# Designing a minibinder against ribosomal protein bS6

The starting design was a 63-residue minibinder with three strands and a helix. It sat against the strands and nearby loops of its target, small ribosomal subunit protein bS6 from Bacteria division WOR-3. All complexes described here were computer models, and every binding outcome was a prediction drawn from them.

Target sequence: MGGKLNNYEIAALLTPDLSERDVQKFIRELKGLLEKHGATEIGQEKVERRPLAYQVKKHTEGYYIFIDFTAPATAPQDIRNEFRHREELLRLAFIRKPLPQTKPEPEPAEEPAPEVENG

Starting design: MYKYRVTIYLSNPYAGGYKPVIKTIFAKSEKEAKKMTYNISQKLFKKYGVDPDEDGIVILERQ

The predicted pose of the binder on its target:
Amino acid sequence: MGGKLNNYEIAALLTPDLSERDVQKFIRELKGLLEKHGATEIGQEKVERRPLAYQVKKHTEGYYIFIDFTAPATAPQDIRNEFRHREELLRLAFIRKPLPQTKPEPEPAEEPAPEVENG
Amino acid sequence: MYKYRVTIYLSNPYAGGYKPVIKTIFAKSEKEAKKMTYNISQKLFKKYGVDPDEDGIVILERQ
């Protein structure tokens, strides 16, 4: 793979209607797809079942899954495409993390993340 | 009043940048906190072009 690698965190929100076995199956599939699309440094997943910040498709709770990984810039879109039409997946988000000092940033053409600092 | 942390994922290569947006809010109940969180997150999703139905992830935690 000749392209640049970025550090990402994927966040997924799954329906509460899944068994723990189904959640684990989803996680295995997700990790497999990450590898398929060039991800390395795939971190230990965090899994939390908790109340949602607000109702999503009638659900008031769900499973949050978070995984850190390193991958080419094409991976987030490819992962989204792989999960198109998955009913158990309510939301999917990617946060691009800062690169190590030895790698340049992509274009700084847009607004940065909003200010955030509170005690 | 209760203290809550709101964590908002802005899933956009250009808008979300490097980490989620984190806000502290105070509310008398979880219902009120959820209403405030919805309003805050929808405003940010609109500002940064995030699809709230596909890409928006928000976490509300009581402190």

Target residues are labelled as such, and all others belong to the binder. Tyr9, Ile57 and Ile59 covered a largely hydrophobic patch that included target Ala11, Tyr64, Phe66 and Ala93. The helix leaned on target Ala53 and Tyr54, while the loop at positions 52–55 made polar contacts with target Arg80, Arg91 and Leu92. Each step was compared with the working design, the best found up to that point.

## Ala15Trp + Gly56Tyr

These swaps reduced predicted binding, and no reliable pose emerged. Loop residue Ala15 had lacked a steady contact, whereas the backbone of Gly56, in the third strand, had hydrogen-bonded to target Arg91. A ring in place of glycine may have crowded that site, though the tryptophan could also have been responsible.

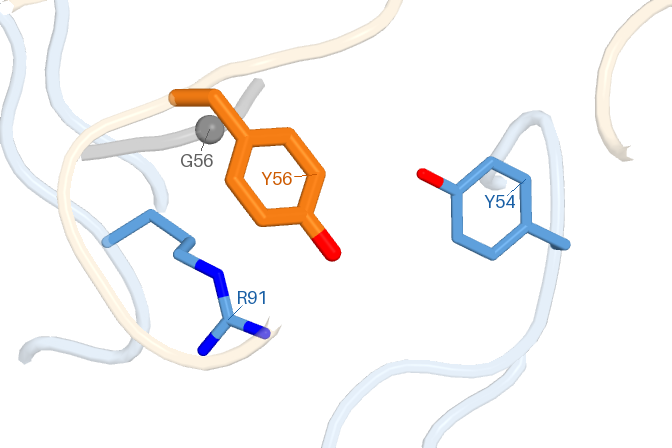
Gly56Tyr beside target Tyr54 and Arg91, with the old side chain in gray, the new in orange and target residues in blue. Only one of the repeated predictions is pictured each time, with dashes for its possible hydrogen bonds; the discussion ignores those that don't recur across predictions.

## Pro52Gln + Leu60Ile

Predicted binding was reduced, again without a dependable placement. The Pro52 backbone had bonded to target Arg91, and third-strand Leu60 had rested on target Ala53. Losing proline may have loosened the loop, or isoleucine's earlier branching may have fitted poorly.

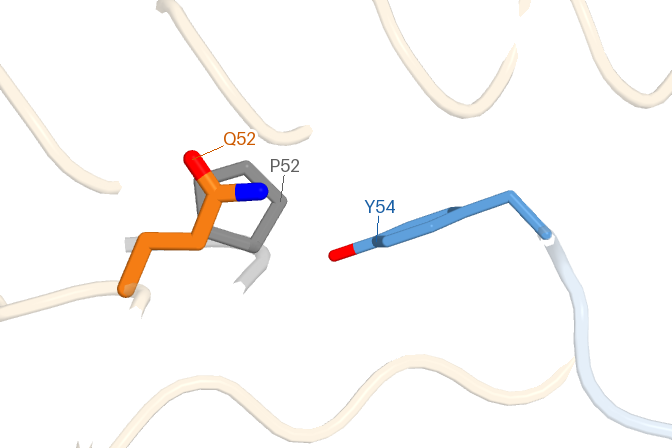
Pro52Gln near target Tyr54.

## Tyr18Val + Glu54Gln

This step left predicted binding essentially unchanged. The pose shifted, and second-strand position 18 traded its backbone hydrogen bond with target Arg96 for a faint touch on target Ile95. Gln54 kept the loop's backbone bond to target Leu92, an interaction that needs no side-chain charge. Neither swap was kept.

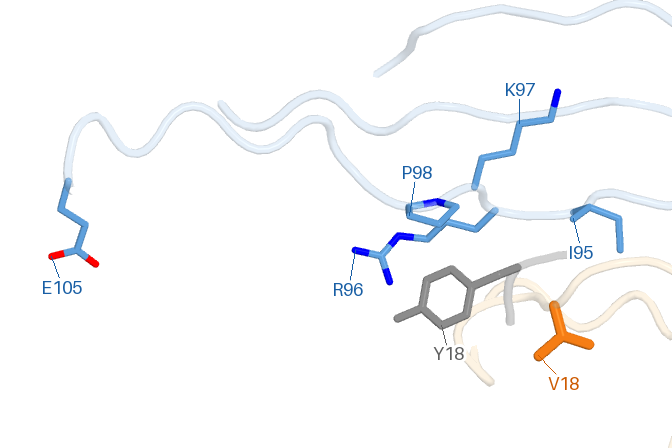
Tyr18Val near target Ile95 and Arg96.

## Tyr18Glu + Lys34Val

With this pair, predicted binding fell. In a shifted pose, Glu18 lost the backbone bond and only grazed target Ile95 and Arg96. On the helix, Val34 reached target Tyr54 as well as target Ala53. Since the previous step had lost the same bond harmlessly, glutamate's charge or the helix swap seemed a likelier cause.

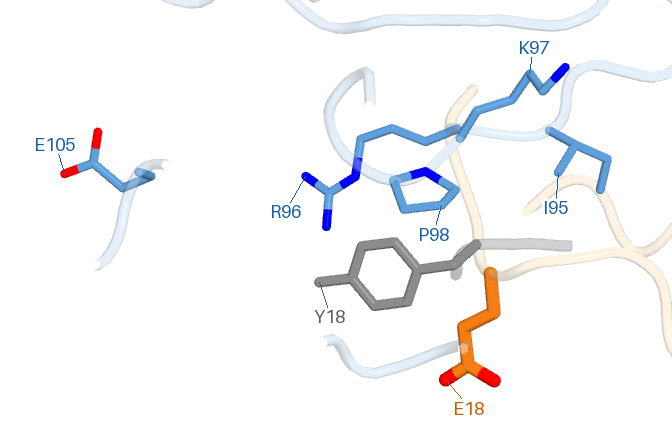
Tyr18Glu near target Ile95 and Arg96.

## Pro20Arg + Thr24Ile

Predicted binding improved greatly, and both second-strand swaps entered the working design. Arg20 preserved proline's contact with target Ile95 and added a salt bridge to target Glu9. The pose shifted, and Tyr18 gained contact with target Pro76. Position 24 had no steady contact before or after.

Proline lacks a backbone NH and suits strands poorly, so its removal may have mattered more than the new charge. Isoleucine, which favors strands, may also have helped.

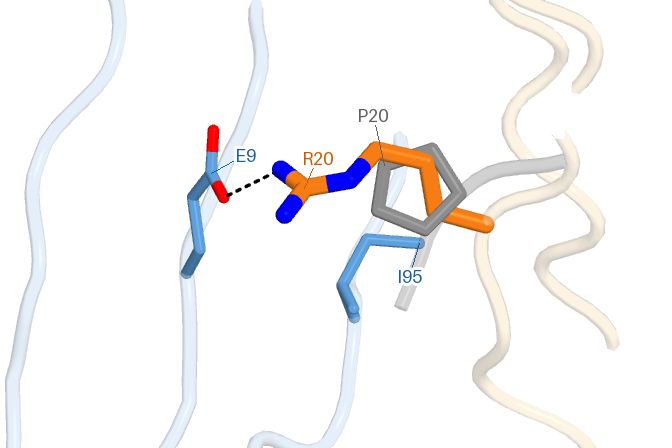
Pro20Arg with target Glu9 and Ile95.

## Arg20Lys + Ile57Pro

Here predicted binding was sharply reduced. Lys20 retained arginine's contacts, but Pro57 lost isoleucine's hold on target Ala12, Leu92 and Ala93. The backbone bonds from Pro52 and Asp53 to target Arg91 also vanished, despite some gains elsewhere. Proline probably distorted the third strand and the loop leading into it.

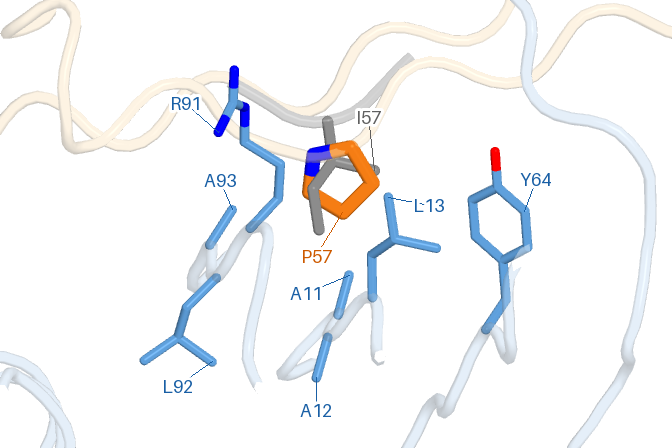
Ile57Pro among target Ala11, Tyr64, Arg91, Leu92 and Ala93.

## Thr37Val + Leu60Ile

The result was reduced predicted binding. Helix position 37 still only brushed target Ala53, and position 60 still lay against it. Farther away, Lys34 gained a bond to the backbone of target Leu52, but Tyr9 left target Glu9, and Ile57 left target Ala12 and Tyr64. Leu60Ile had now appeared in two unfavorable pairs, which suggested a poor fit without proving it.

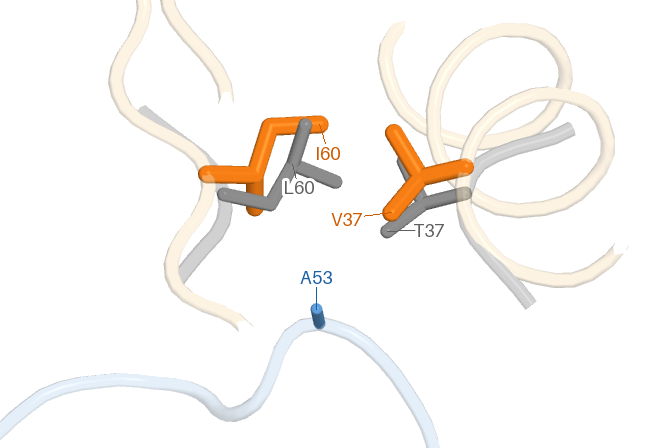
Leu60Ile and Thr37Val around target Ala53.

## Asp53Glu + Ile57Val

Together these improved predicted binding and were carried forward. Glu53 kept the loop's backbone bond to target Arg91. The smaller Val57 stayed against target Ala11, Tyr64, Arg91 and Ala93 but gave up target Ala12 and Leu92. Meanwhile Tyr14 met target Gln77, and Thr37 met target Tyr54. Valine, unlike proline, preserves a normal strand backbone and may have let the binder settle better, although neither swap was tested alone.

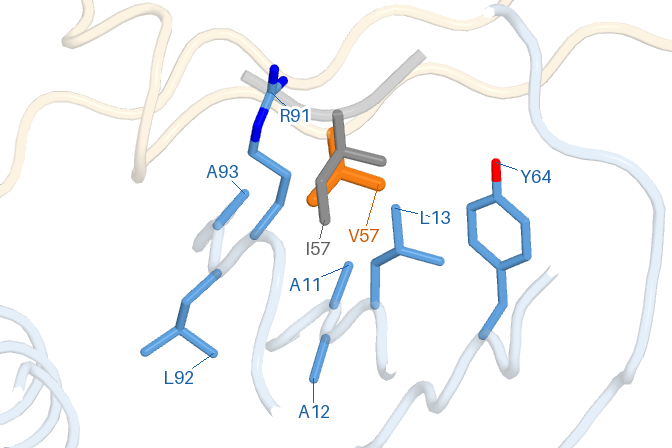
Ile57Val among target Ala11, Tyr64, Arg91 and Ala93.

## Gln42Met + Val58Leu

Predicted binding declined. Met42, on the helix, turned a marginal contact with target Tyr54 into a fuller one. Third-strand Leu58 kept valine's contacts with target Ala53, Tyr54 and Tyr64. Elsewhere some contacts formed, but Tyr9, Pro13 and Tyr18 parted from target Glu9, Gln77 and Tyr8, respectively. Extra bulk near target Tyr54 may have tilted the binder.

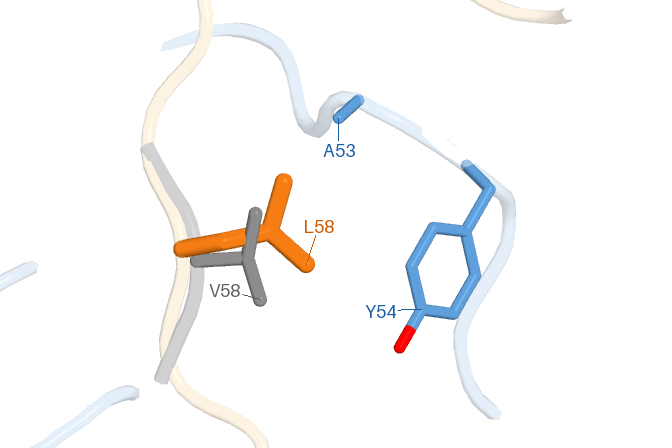
Val58Leu beside target Ala53 and Tyr54.

## Leu10Met + Gly17Val

These swaps improved predicted binding and joined the working design. In the first strand, Leu10 had skimmed target Ile95, and Met10 lightly touched target Ala93 and Phe94 too. Position 17 remained without a steady contact, though valine may have stiffened the second strand. Pro13 gained target Phe94 and Glu53 formed a salt bridge with target Arg91, while Tyr9 and Ser11 lost target Ala93. The benefit appeared largely indirect.

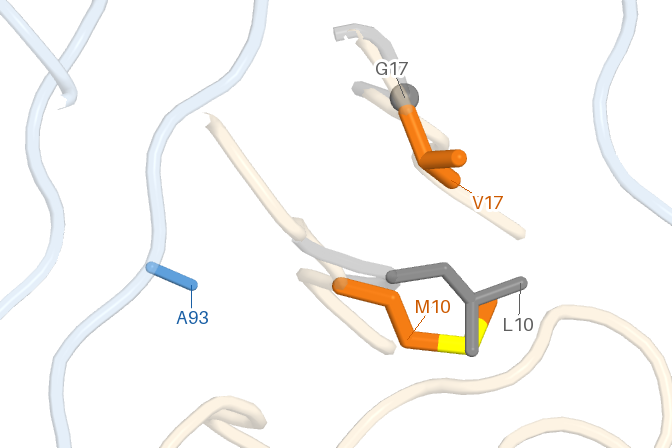
Leu10Met and Gly17Val, with target Ala93.

## Ser41Leu + Lys47Asn

A large reduction in predicted binding followed these helix swaps. Leu41 touched target Tyr54 as serine had, but Thr37 and Tyr38 lost that ring, and Pro52 lost its bond to target Arg91. The larger side chain may have pushed the helix away. Position 47 made no steady contact either way, but asparagine could have weakened the helix.

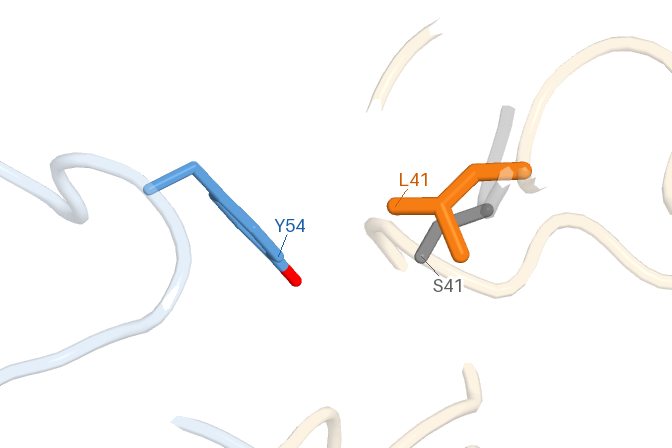
Ser41Leu against target Tyr54.

## Met10Leu + Glu53Asp

Reverting these two positions reduced predicted binding. Leu10 grazed only target Phe94. Asp53 held the backbone bond to target Arg91 but lost the salt bridge, while Gly56 gained a backbone bond with target Leu92. This supported keeping at least one of the longer side chains, without showing which.

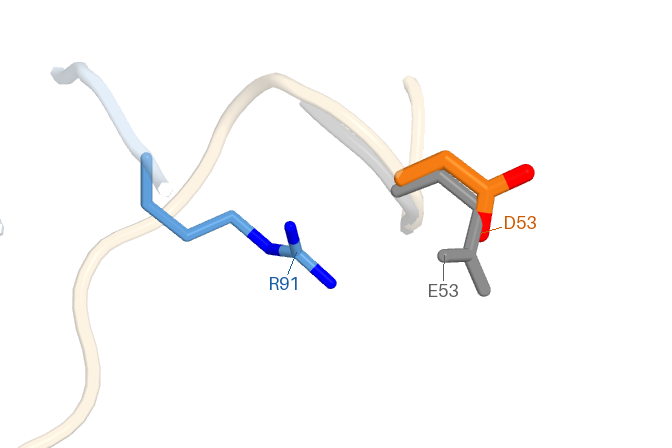
Glu53Asp beside target Arg91.

## Lys23Met + Glu61Leu

Predicted binding dropped steeply, and the binder could not be placed with confidence. Second-strand Lys23 had hydrogen-bonded to the backbone of target Pro114, and third-strand Glu61 had lain against target Arg50. Methionine cannot donate such a bond, and leucine cannot complement arginine's charge. Either loss, or the added exposed hydrophobic surface, might have been the cause.

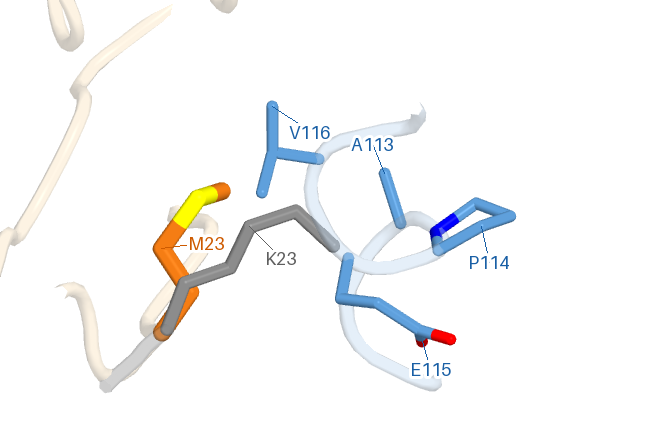
Lys23Met, laid onto the earlier design's pose, near target Ala113, Pro114, Glu115 and Val116.

## Ser41Arg + Glu54Lys

This step reduced predicted binding. Arg41 added a hydrogen bond to target Tyr54 but brought positive charge close to target Arg91. Lys54 kept its backbone bond with target Leu92 while losing glutamate's salt bridge to target Arg80. Glu53 lost its salt bridge too, and Thr37 left target Tyr54. This arginine-rich surface probably repelled the added charge.

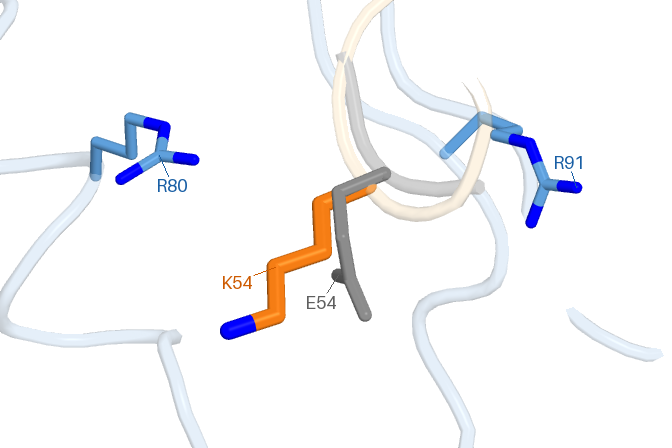
Glu54Lys near target Arg80 and Arg91.

## Tyr18Lys + Tyr48Phe

Predicted binding was again reduced. Lys18 kept tyrosine's contacts with target Tyr8, Pro76, Phe94, Ile95 and Arg96, and added a backbone bond to the last. However, Pro13 lost target Pro76 and Phe94, and Tyr14 lost target Gln77. The ring at position 18 may have supported that neighboring loop. Helix position 48 had no steady contact in either form, so its share was unclear.

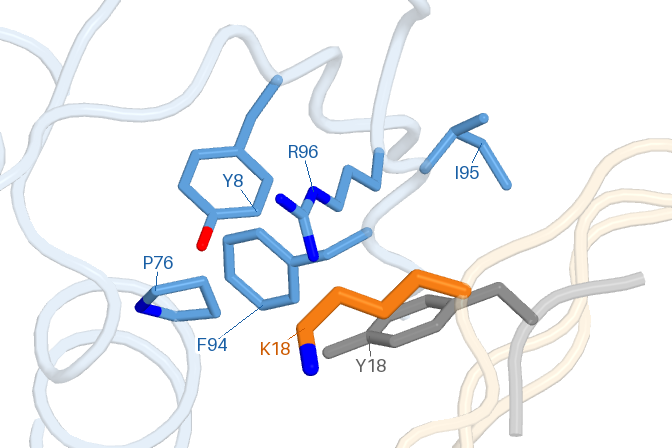
Tyr18Lys among target Tyr8, Pro76, Phe94, Ile95 and Arg96.

## Arg20Lys + Lys43Arg

These conservative swaps made no clear difference to predicted binding and were not kept. Lys20 stayed on target Ile95 but lost the salt bridge to target Glu9, and helix position 43 still lacked a steady contact. The tolerance for lysine pointed further to Ile57Pro as the cause of the earlier sharp drop.

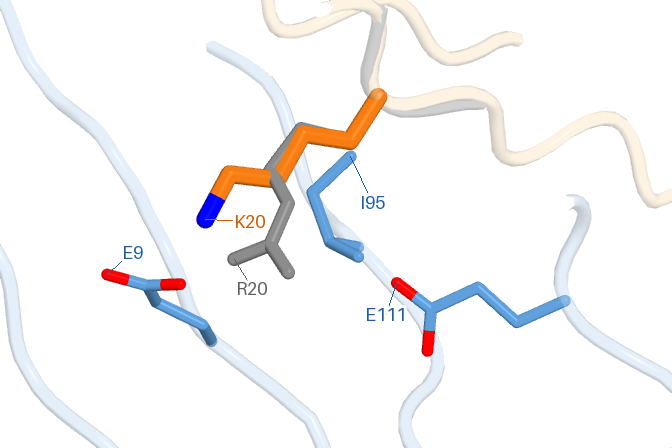
Arg20Lys near target Glu9, Ile95 and Glu111.

## Arg20Met + Glu53Thr

Predicted binding held about level, so the working design stood. The salt bridges to target Glu9 and Arg91 both disappeared. Met20 still covered target Ile95, Thr53 kept the backbone bond to target Arg91, and Gly56 gained one with target Leu92. Packing and backbone bonding apparently mattered more here than charge.

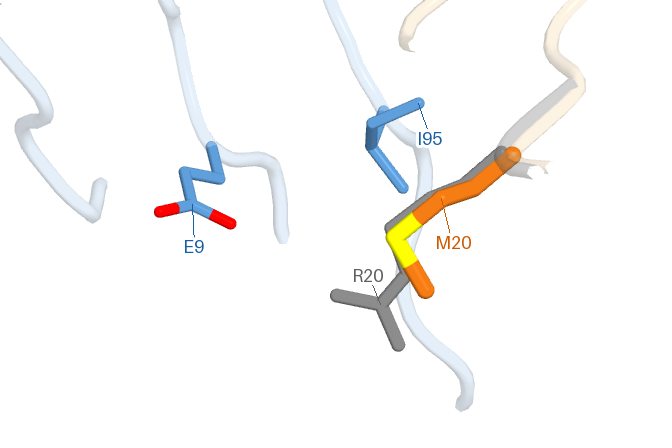
Arg20Met with target Glu9 and Ile95.

## The final design

The best design carried Leu10Met + Gly17Val + Pro20Arg + Thr24Ile + Asp53Glu + Ile57Val. Its predicted binding was greatly improved over the start, and its interface was modelled with confidence.

Final design: MYKYRVTIYMSNPYAGVYKRVIKIIFAKSEKEAKKMTYNISQKLFKKYGVDPEEDGVVILERQ

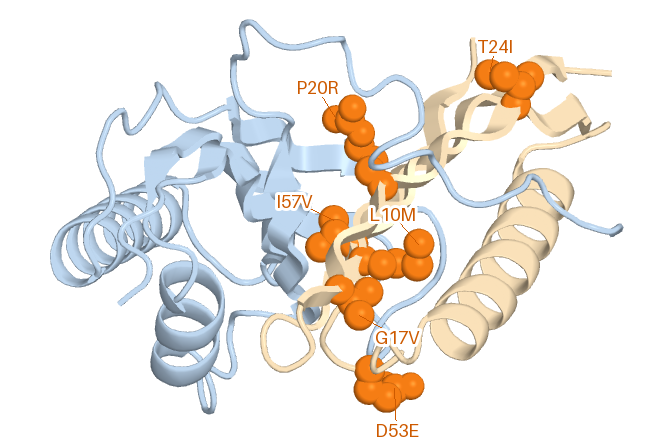
The final complex, with the target in pale blue, the binder in pale orange and side chains that differ from the start as orange spheres.

## What this target wants from a binder

The predictions favored hydrophobic cover of the target's strands by Tyr9, Val57 and Ile59, with a long side chain at position 20 over target Ile95. Arginine, lysine and methionine all served there. Pro13, Tyr14 and Tyr18 extended the interface toward target Pro76, Gln77 and Phe94. Around target Tyr54, the favored arrangement kept a small Ser41 alongside Thr37, Tyr38 and Val58.

The models also favored a loop at positions 52–55 that offered backbone bonds to target Arg91 and Leu92 and acidic side chains toward target Arg80, although the salt bridge from position 53 appeared dispensable.

Because swaps came in pairs, the cautions remained inferences. The predictions argued against proline at strand positions 20 and 57, bulk at 41 or 56, isoleucine at 60, charge at 18, positive charge facing target Arg80 and Arg91, and replacing both Lys23 and Glu61 with hydrophobic residues.